# Fitting a minibinder to a DUF2849 protein

The site on this DUF2849 domain-containing protein from Alphaproteobacteria poses a problem of mixed chemistry. Greasy side chains lie among charged groups and loops, so a binder has to cover the former without burying polar atoms that lack a partner. Every structure and binding effect described here is inferred by computation, not observed.

Target sequence: MNDVTEDCSEYVVTANEVLSGDTVFRAADDEWVRGIDAAAVLKCEDTGFVALGEAQKDEHANIVMGAYLVEVSREGGAIRPVHIRERIRALGPTVRADLARAAQGFSTSEVVDQ

The starting binder has 75 residues, three helices and no reliably predicted position on the target.

Starting sequence: QFFSKLTKEQIKVVKKNIKRRVKLYYDYYKENKKKSKFSEKEFSKAMKKIIKEADKEDSKEKLLKLMQDLDYLFQ

Folding the sequences together gives this model.
Amino acid sequence: MNDVTEDCSEYVVTANEVLSGDTVFRAADDEWVRGIDAAAVLKCEDTGFVALGEAQKDEHANIVMGAYLVEVSREGGAIRPVHIRERIRALGPTVRADLARAAQGFSTSEVVDQ
Amino acid sequence: QFFSKLTKEQIKVVKKNIKRRVKLYYDYYKENKKKSKFSEKEFSKAMKKIIKEADKEDSKEKLLKLMQDLDYLFQ
């Protein structure tokens, strides 16, 4: 059997919001959220590229910049990027720390005060 | 075509927010030095370069790259 179609990594779409520069993730309802645990998890790379294509419409509208796929795994039910660079990016500081991340159970105090 | 360009106002906001993210990332670096392979001098030098380049840049593509370079400094 072919490794390409049977090797199903999971992905999220991520980008930077143009006006804030904050890291954002694409949710299932075509919204952008600041908390990765609210992101739509895309099974297999093919599904990921379809979702990325839809996200690029918002990139063309200058809502976000640099949309791309990030491989993720589940750690105790939480969505976490596989690579440390993306993990730091997902949990790092934002200019709007009082908005979506706090509303979704994430806060900069988890990153800063620890 | 028209939608692929940043407005002058959006460019000003992006530049301002690159500088704000530099400050936030610098503060974050200081609290998380163990996780960085860069010395504080190297980090500060790279951040100054990003600010300097952002001040001169009006291209969406190049401003995005500067934003991404900032995220890379935590590797």

Each mutant is made from the running best and compared with it. All swaps are in the binder.

## The first and third helices

Our model suggests that N17Y with Q68D hinders recognition of the target. These swaps fall in the first and third helices, but neither parent nor mutant docks convincingly, so contacts offer no explanation.

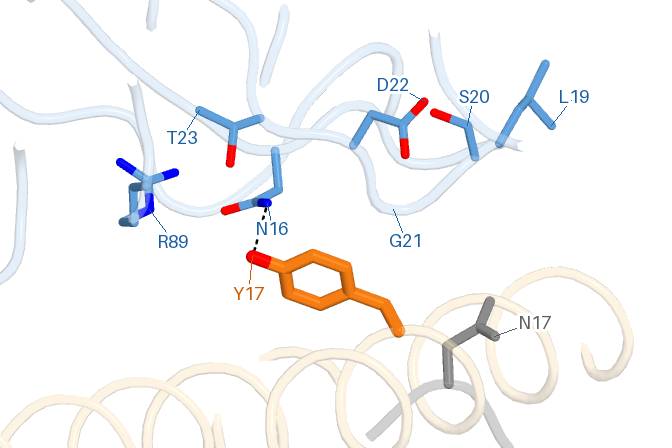
N17Y near target N16, L19 to T23 and R89, with the old side chain gray, the new one orange and target residues blue. Throughout, dashed lines are the polar contacts of just the one model drawn; some don't hold up in repeat predictions, and the text doesn't count them.

As far as predicted binding goes, K35V with L64K is highly beneficial, and this mutant becomes the running best. A defined pose appears. V35, in a loop, rests against target I84 and I88, a natural setting for valine. K64, in the third helix, forms a salt bridge with target E59 and lies along target M65. This comparison cannot divide the credit.

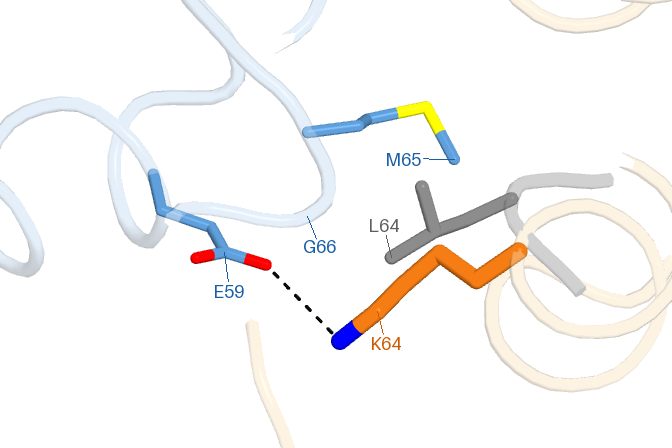
L64K beside target E59, M65 and G66.

The computed effect of Y25Q with K60M is strongly unfavorable, and the pose becomes uncertain. Y25, in the first helix, had covered target I88. K60, in the third, had hydrogen-bonded to target N62 and the backbone of target E59. Glutamine offers less nonpolar surface and methionine cannot donate those bonds, so either loss could matter.

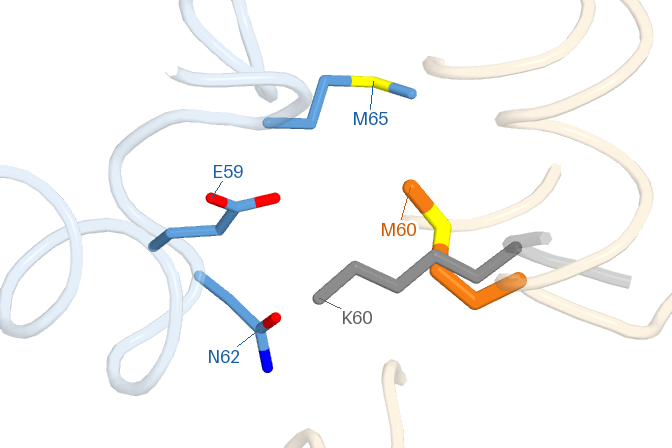
K60M beside target E59, N62 and M65.

Should the binder carry V14I and D71Y, its affinity is expected to fall sharply. I14, in the first helix, keeps target M65 and adds target V18. In the third helix, Y71 leans against target R89 but cannot make the aspartate's salt bridge. Binder R21 also loses its hydrogen bond to target T23.

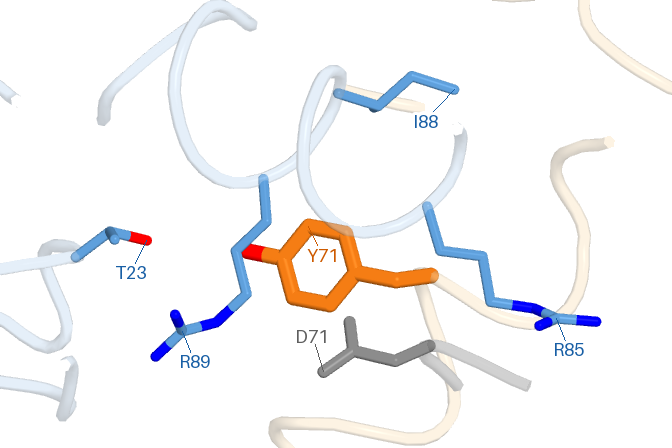
D71Y among target T23, R85, I88 and R89.

Modelling suggests that Y25V with D71Q weakens recognition. The shorter V25 leaves target I88 and only grazes target P93, while Q71 touches target R89 without a salt bridge. Both replacements of D71 remove its charge, which hints that the charge matters, though neither comes alone.

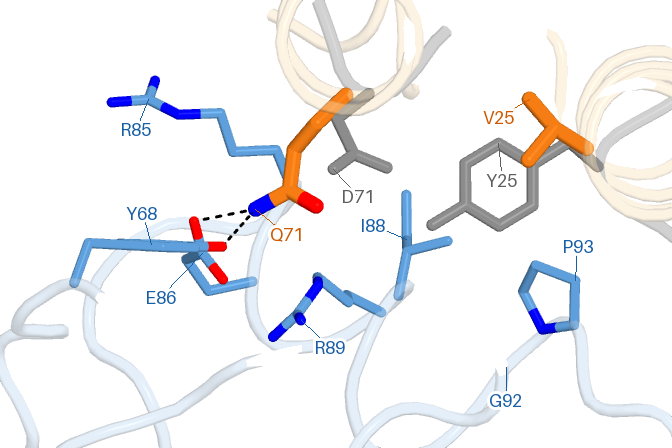
D71Q and Y25V with target Y68, R85, E86, I88, R89, G92 and P93.

For predicted binding, V14I with M67Q is detrimental. I14 still meets target M65, but Q67, in the third helix, scarcely reaches target N16 and M65, against which the methionine had nestled. Binder L6 also loses target M65, so poorer coverage of that side chain is a plausible cause.

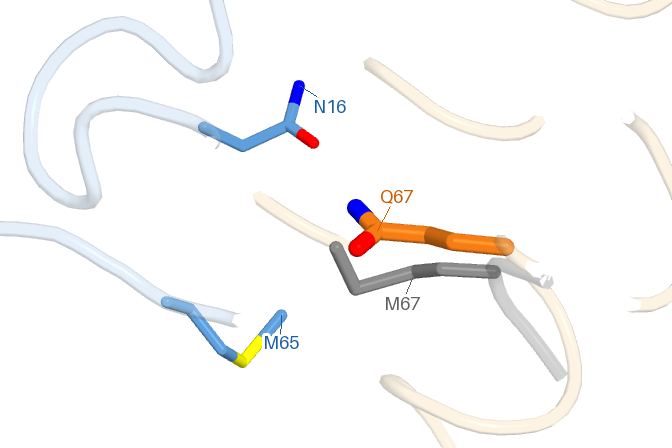
M67Q beside target N16 and M65.

E31K with K64L has essentially no computed effect, although the pose shifts. Position 31, in the first helix, loses only a glancing contact with target T108. L64 gives up the salt bridge to target E59 and lies against target M65 and G66. That bridge looks dispensable, which points indirectly to V35 as the source of the earlier gain.

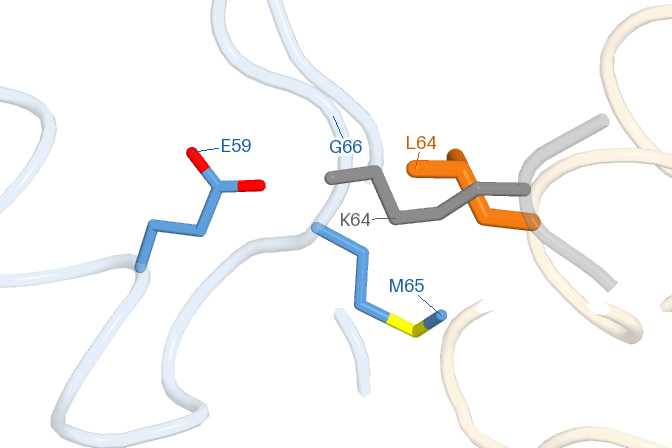
K64L beside target E59, M65 and G66.

## The binder's loops and their neighbours

With Q10L and N32W, predicted affinity drops steeply and the binder no longer docks reliably. Q10, in the first helix, had touched target V18, and the loop residue N32 had touched target V112. Greasier side chains might seem to suit those valines, so the contacts leave this result unexplained.

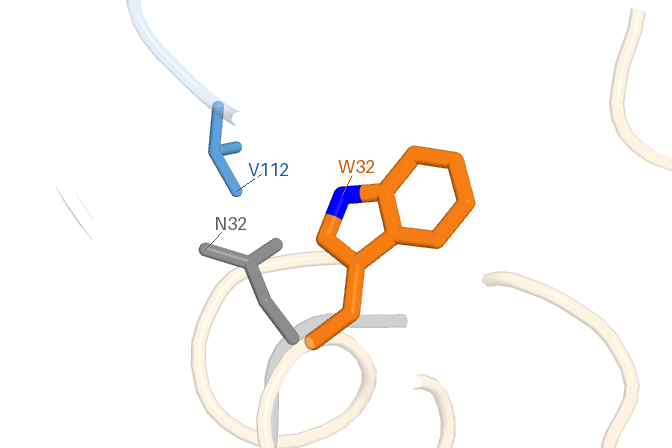
N32W near target V112, with the mutant laid onto the earlier design's pose.

Our model suggests that S4E with K5P enhances recognition, making this the running best. In the N-terminal loop, S4 had hydrogen-bonded to target N62 and the backbone of target H60. E4 engages both through its own backbone, and P5 retains the backbone bond to target N62. Binder Y25 loses target I88. Proline may stiffen the loop in a useful shape, but neither swap is isolated.

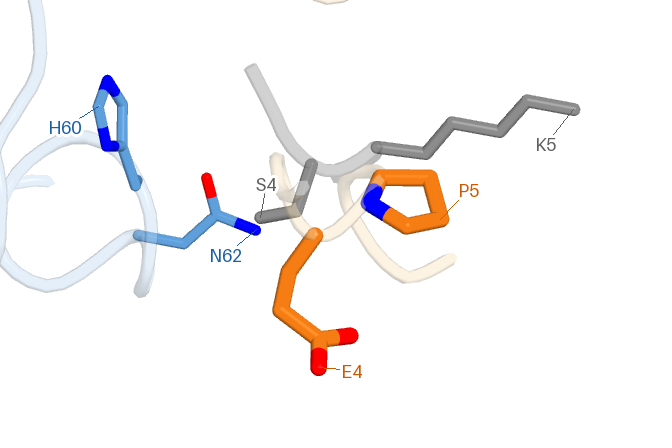
S4E and K5P beside target H60 and N62.

Where modelled binding is concerned, E4Y with M67Q is harmful. Y4 preserves the backbone bonds to target H60 and N62, while Q67 again draws away from target N16 and M65. The recurrence makes M67Q the likelier culprit, without clearing the tyrosine.

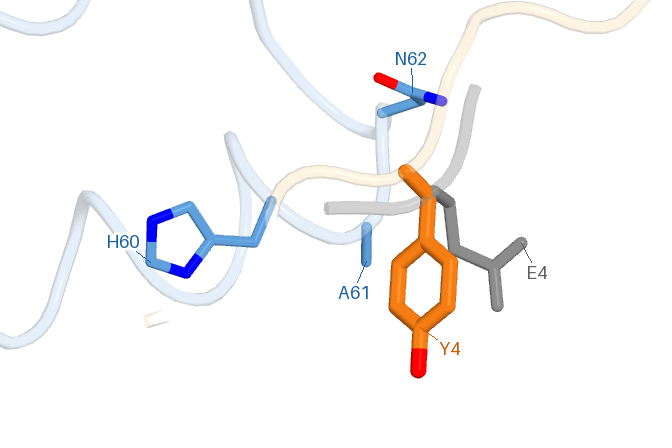
E4Y beside target H60, A61 and N62.

The predicted effect of V35A with M47R is very unfavorable. Position 47, in the second helix, has no lasting target contact before or after. A35 loses target I88 and merely brushes target Q104, the pose moves, and binder N17 and R21 lose bonds to the target backbone. Alanine may be too small to anchor the loop, though arginine could also disturb the binder's fold.

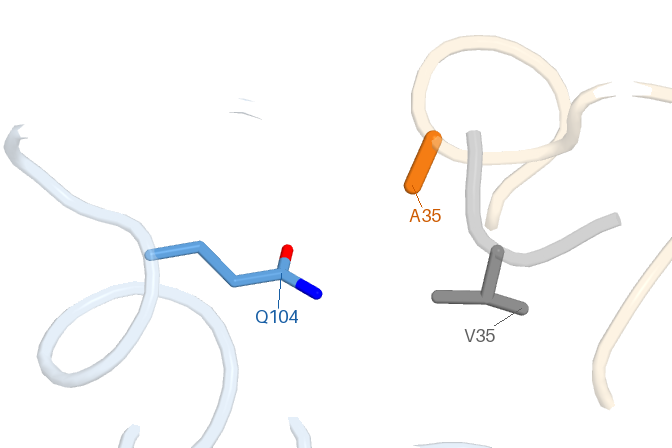
V35A near target Q104, with the old binder laid onto the new pose.

## The target's proline loop and the binder's ends

Should the binder carry L24F, its affinity is predicted to rise, and this single swap gives the next running best. In the first helix, leucine had reached only target P93, whereas phenylalanine spreads across target L91, G92 and P93. A flat ring probably suits the exposed glycine backbone and proline ring. Binder R20 also gains a salt bridge to target D22, and binder N17 a bond to the backbone of target V18.

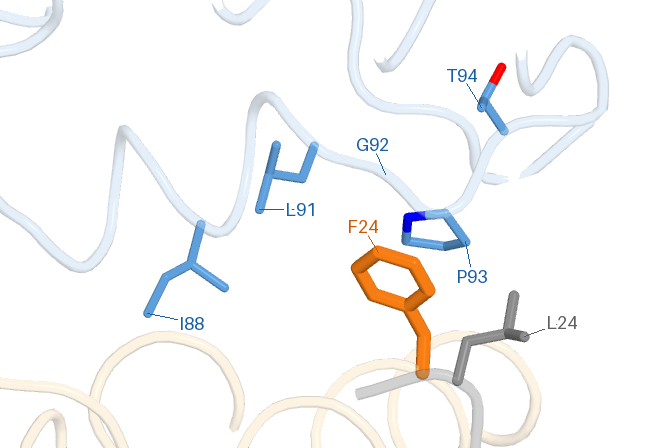
L24F with target I88, L91, G92, P93 and T94.

The model suggests that F2N with K64L leaves recognition about the same. Near the N-terminus, F2 had only skimmed target H60, and N2 makes no stable contact. L64 again exchanges the salt bridge with target E59 for nonpolar contact with target M65, apparently an even trade.

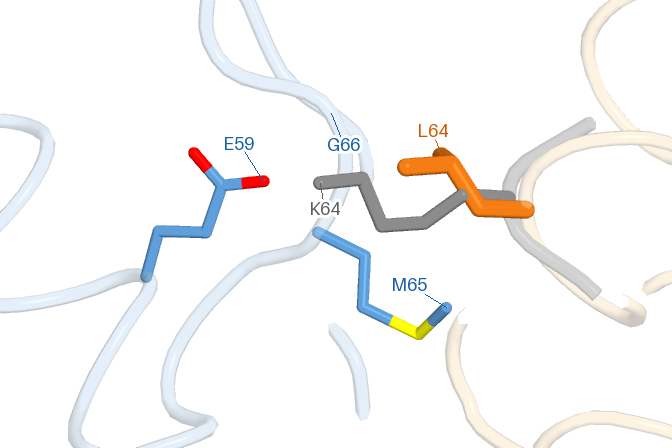
K64L next to target E59, M65 and G66.

In terms of predicted binding, L6G with F24T is severely detrimental, and no dependable pose remains. Glycine removes the loop side chain that lay against target N62 and M65, and threonine removes the ring from target L91, G92 and P93. Either could account for the loss.

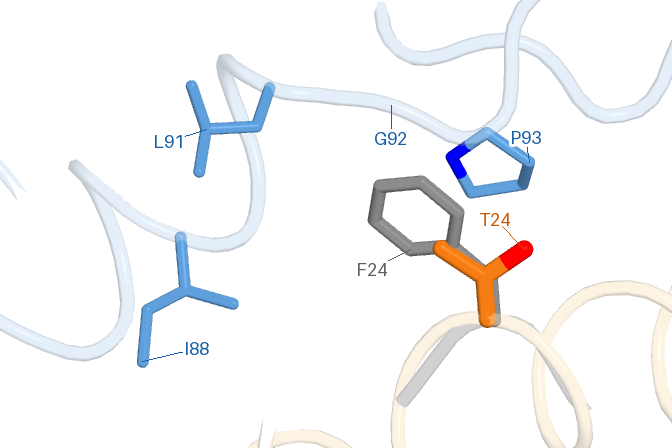
F24T near target I88, L91, G92 and P93, with the mutant laid onto the earlier design's pose.

F3Y with E31K comes out neutral in the calculation. Tyrosine sits against target H60 as phenylalanine did, so the N-terminal loop seems to tolerate the added hydroxyl. Position 31 stays clear of the target with either charge.

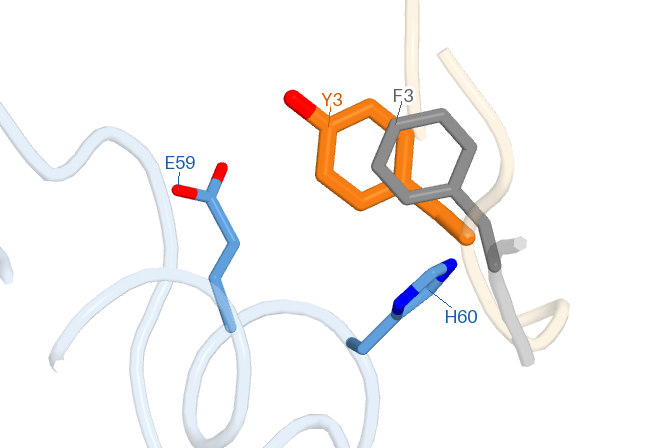
F3Y beside target E59 and H60.

Given E31K and Q75N, the binder's affinity is expected to hold steady. K31 again finds no partner. The C-terminal residue loses its backbone hydrogen bond to target R85 and only grazes target I84 and R85, suggesting that this bond contributes little.

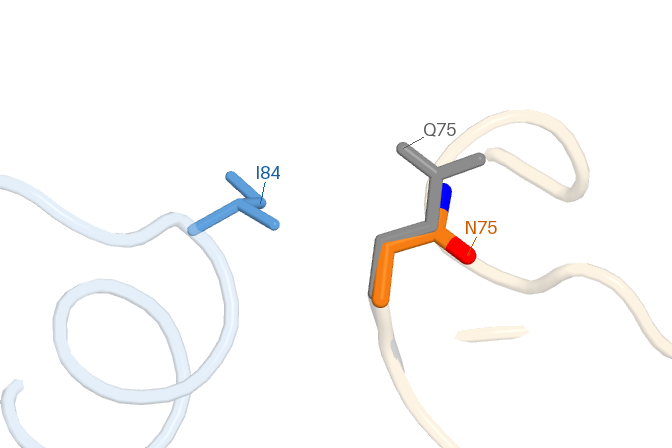
Q75N near target I84.

## Polar and greasy patches on the target

Our model suggests that N17Q with R20L greatly impairs recognition. Both lie in the first helix. N17 had hydrogen-bonded to the backbone of target V18 and L19, and the longer glutamine bonds to that of target S20 instead. L20 touches target P93 and V95 but forfeits arginine's salt bridge to target D22 and its bonds to the backbone of target S20 and T94. Binder R21 loses its bonds to target N16 and G92 too, so a whole polar network appears to unravel.

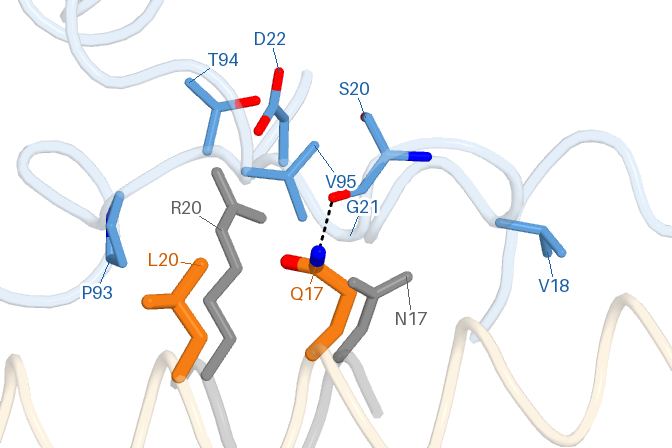
N17Q and R20L with target V18, S20, G21, D22, P93, T94 and V95.

As for computed binding, F2H with V35W is detrimental. H2 skims target H60 much as phenylalanine did. W35 keeps target I84 but loses target I88, while binder M67 and F74 lose target M65 and R85, respectively. Since position 2 tolerated asparagine, an oversized tryptophan is the likelier cause.

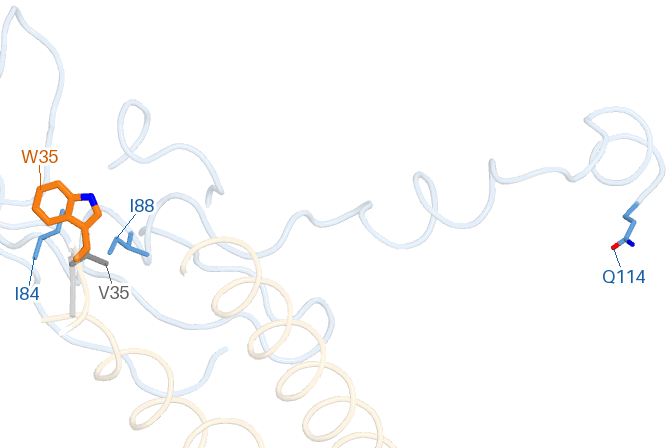
V35W with target I84, I88 and Q114.

## What the target wants

The best design overall carries S4E, K5P, L24F, K35V and L64K. It has a confidently modelled interface and is predicted to bind far better than the start.

Final sequence: QFFEPLTKEQIKVVKKNIKRRVKFYYDYYKENKKVSKFSEKEFSKAMKKIIKEADKEDSKEKLKKLMQDLDYLFQ

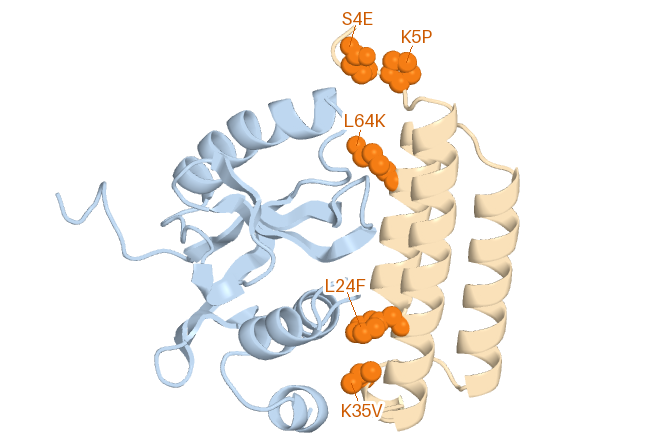
The final complex, with the target pale blue, the binder pale orange and side chains that differ from the start as orange spheres.

The predictions favor nonpolar cover in three places. Target I84 and I88 suit a medium-sized side chain at binder V35, with binder Y25, Y28 and F74 also covering I88. Target L91, G92 and P93 suit an aromatic ring at binder position 24, the only preference shown by a lone swap. Target M65 is covered by binder L6, V14 and M67.

Between these patches, the predictions favor well-placed polar groups. Binder N17, R20 and R21 bond to the target's loop backbone, R20 pairs with target D22, and binder D71 pairs with target R89. Binder K60 and the backbone of binder E4 and P5 hold the target segment from E59 to N62.

Binder positions 2, 3, 31, 64 and 75 appear tolerant of the swaps tried. The changes to avoid, judging from paired swaps, are shrinking the nonpolar anchors, putting tryptophan at 35 or glutamine at 67, and removing the charges of binder R20, K60 or D71.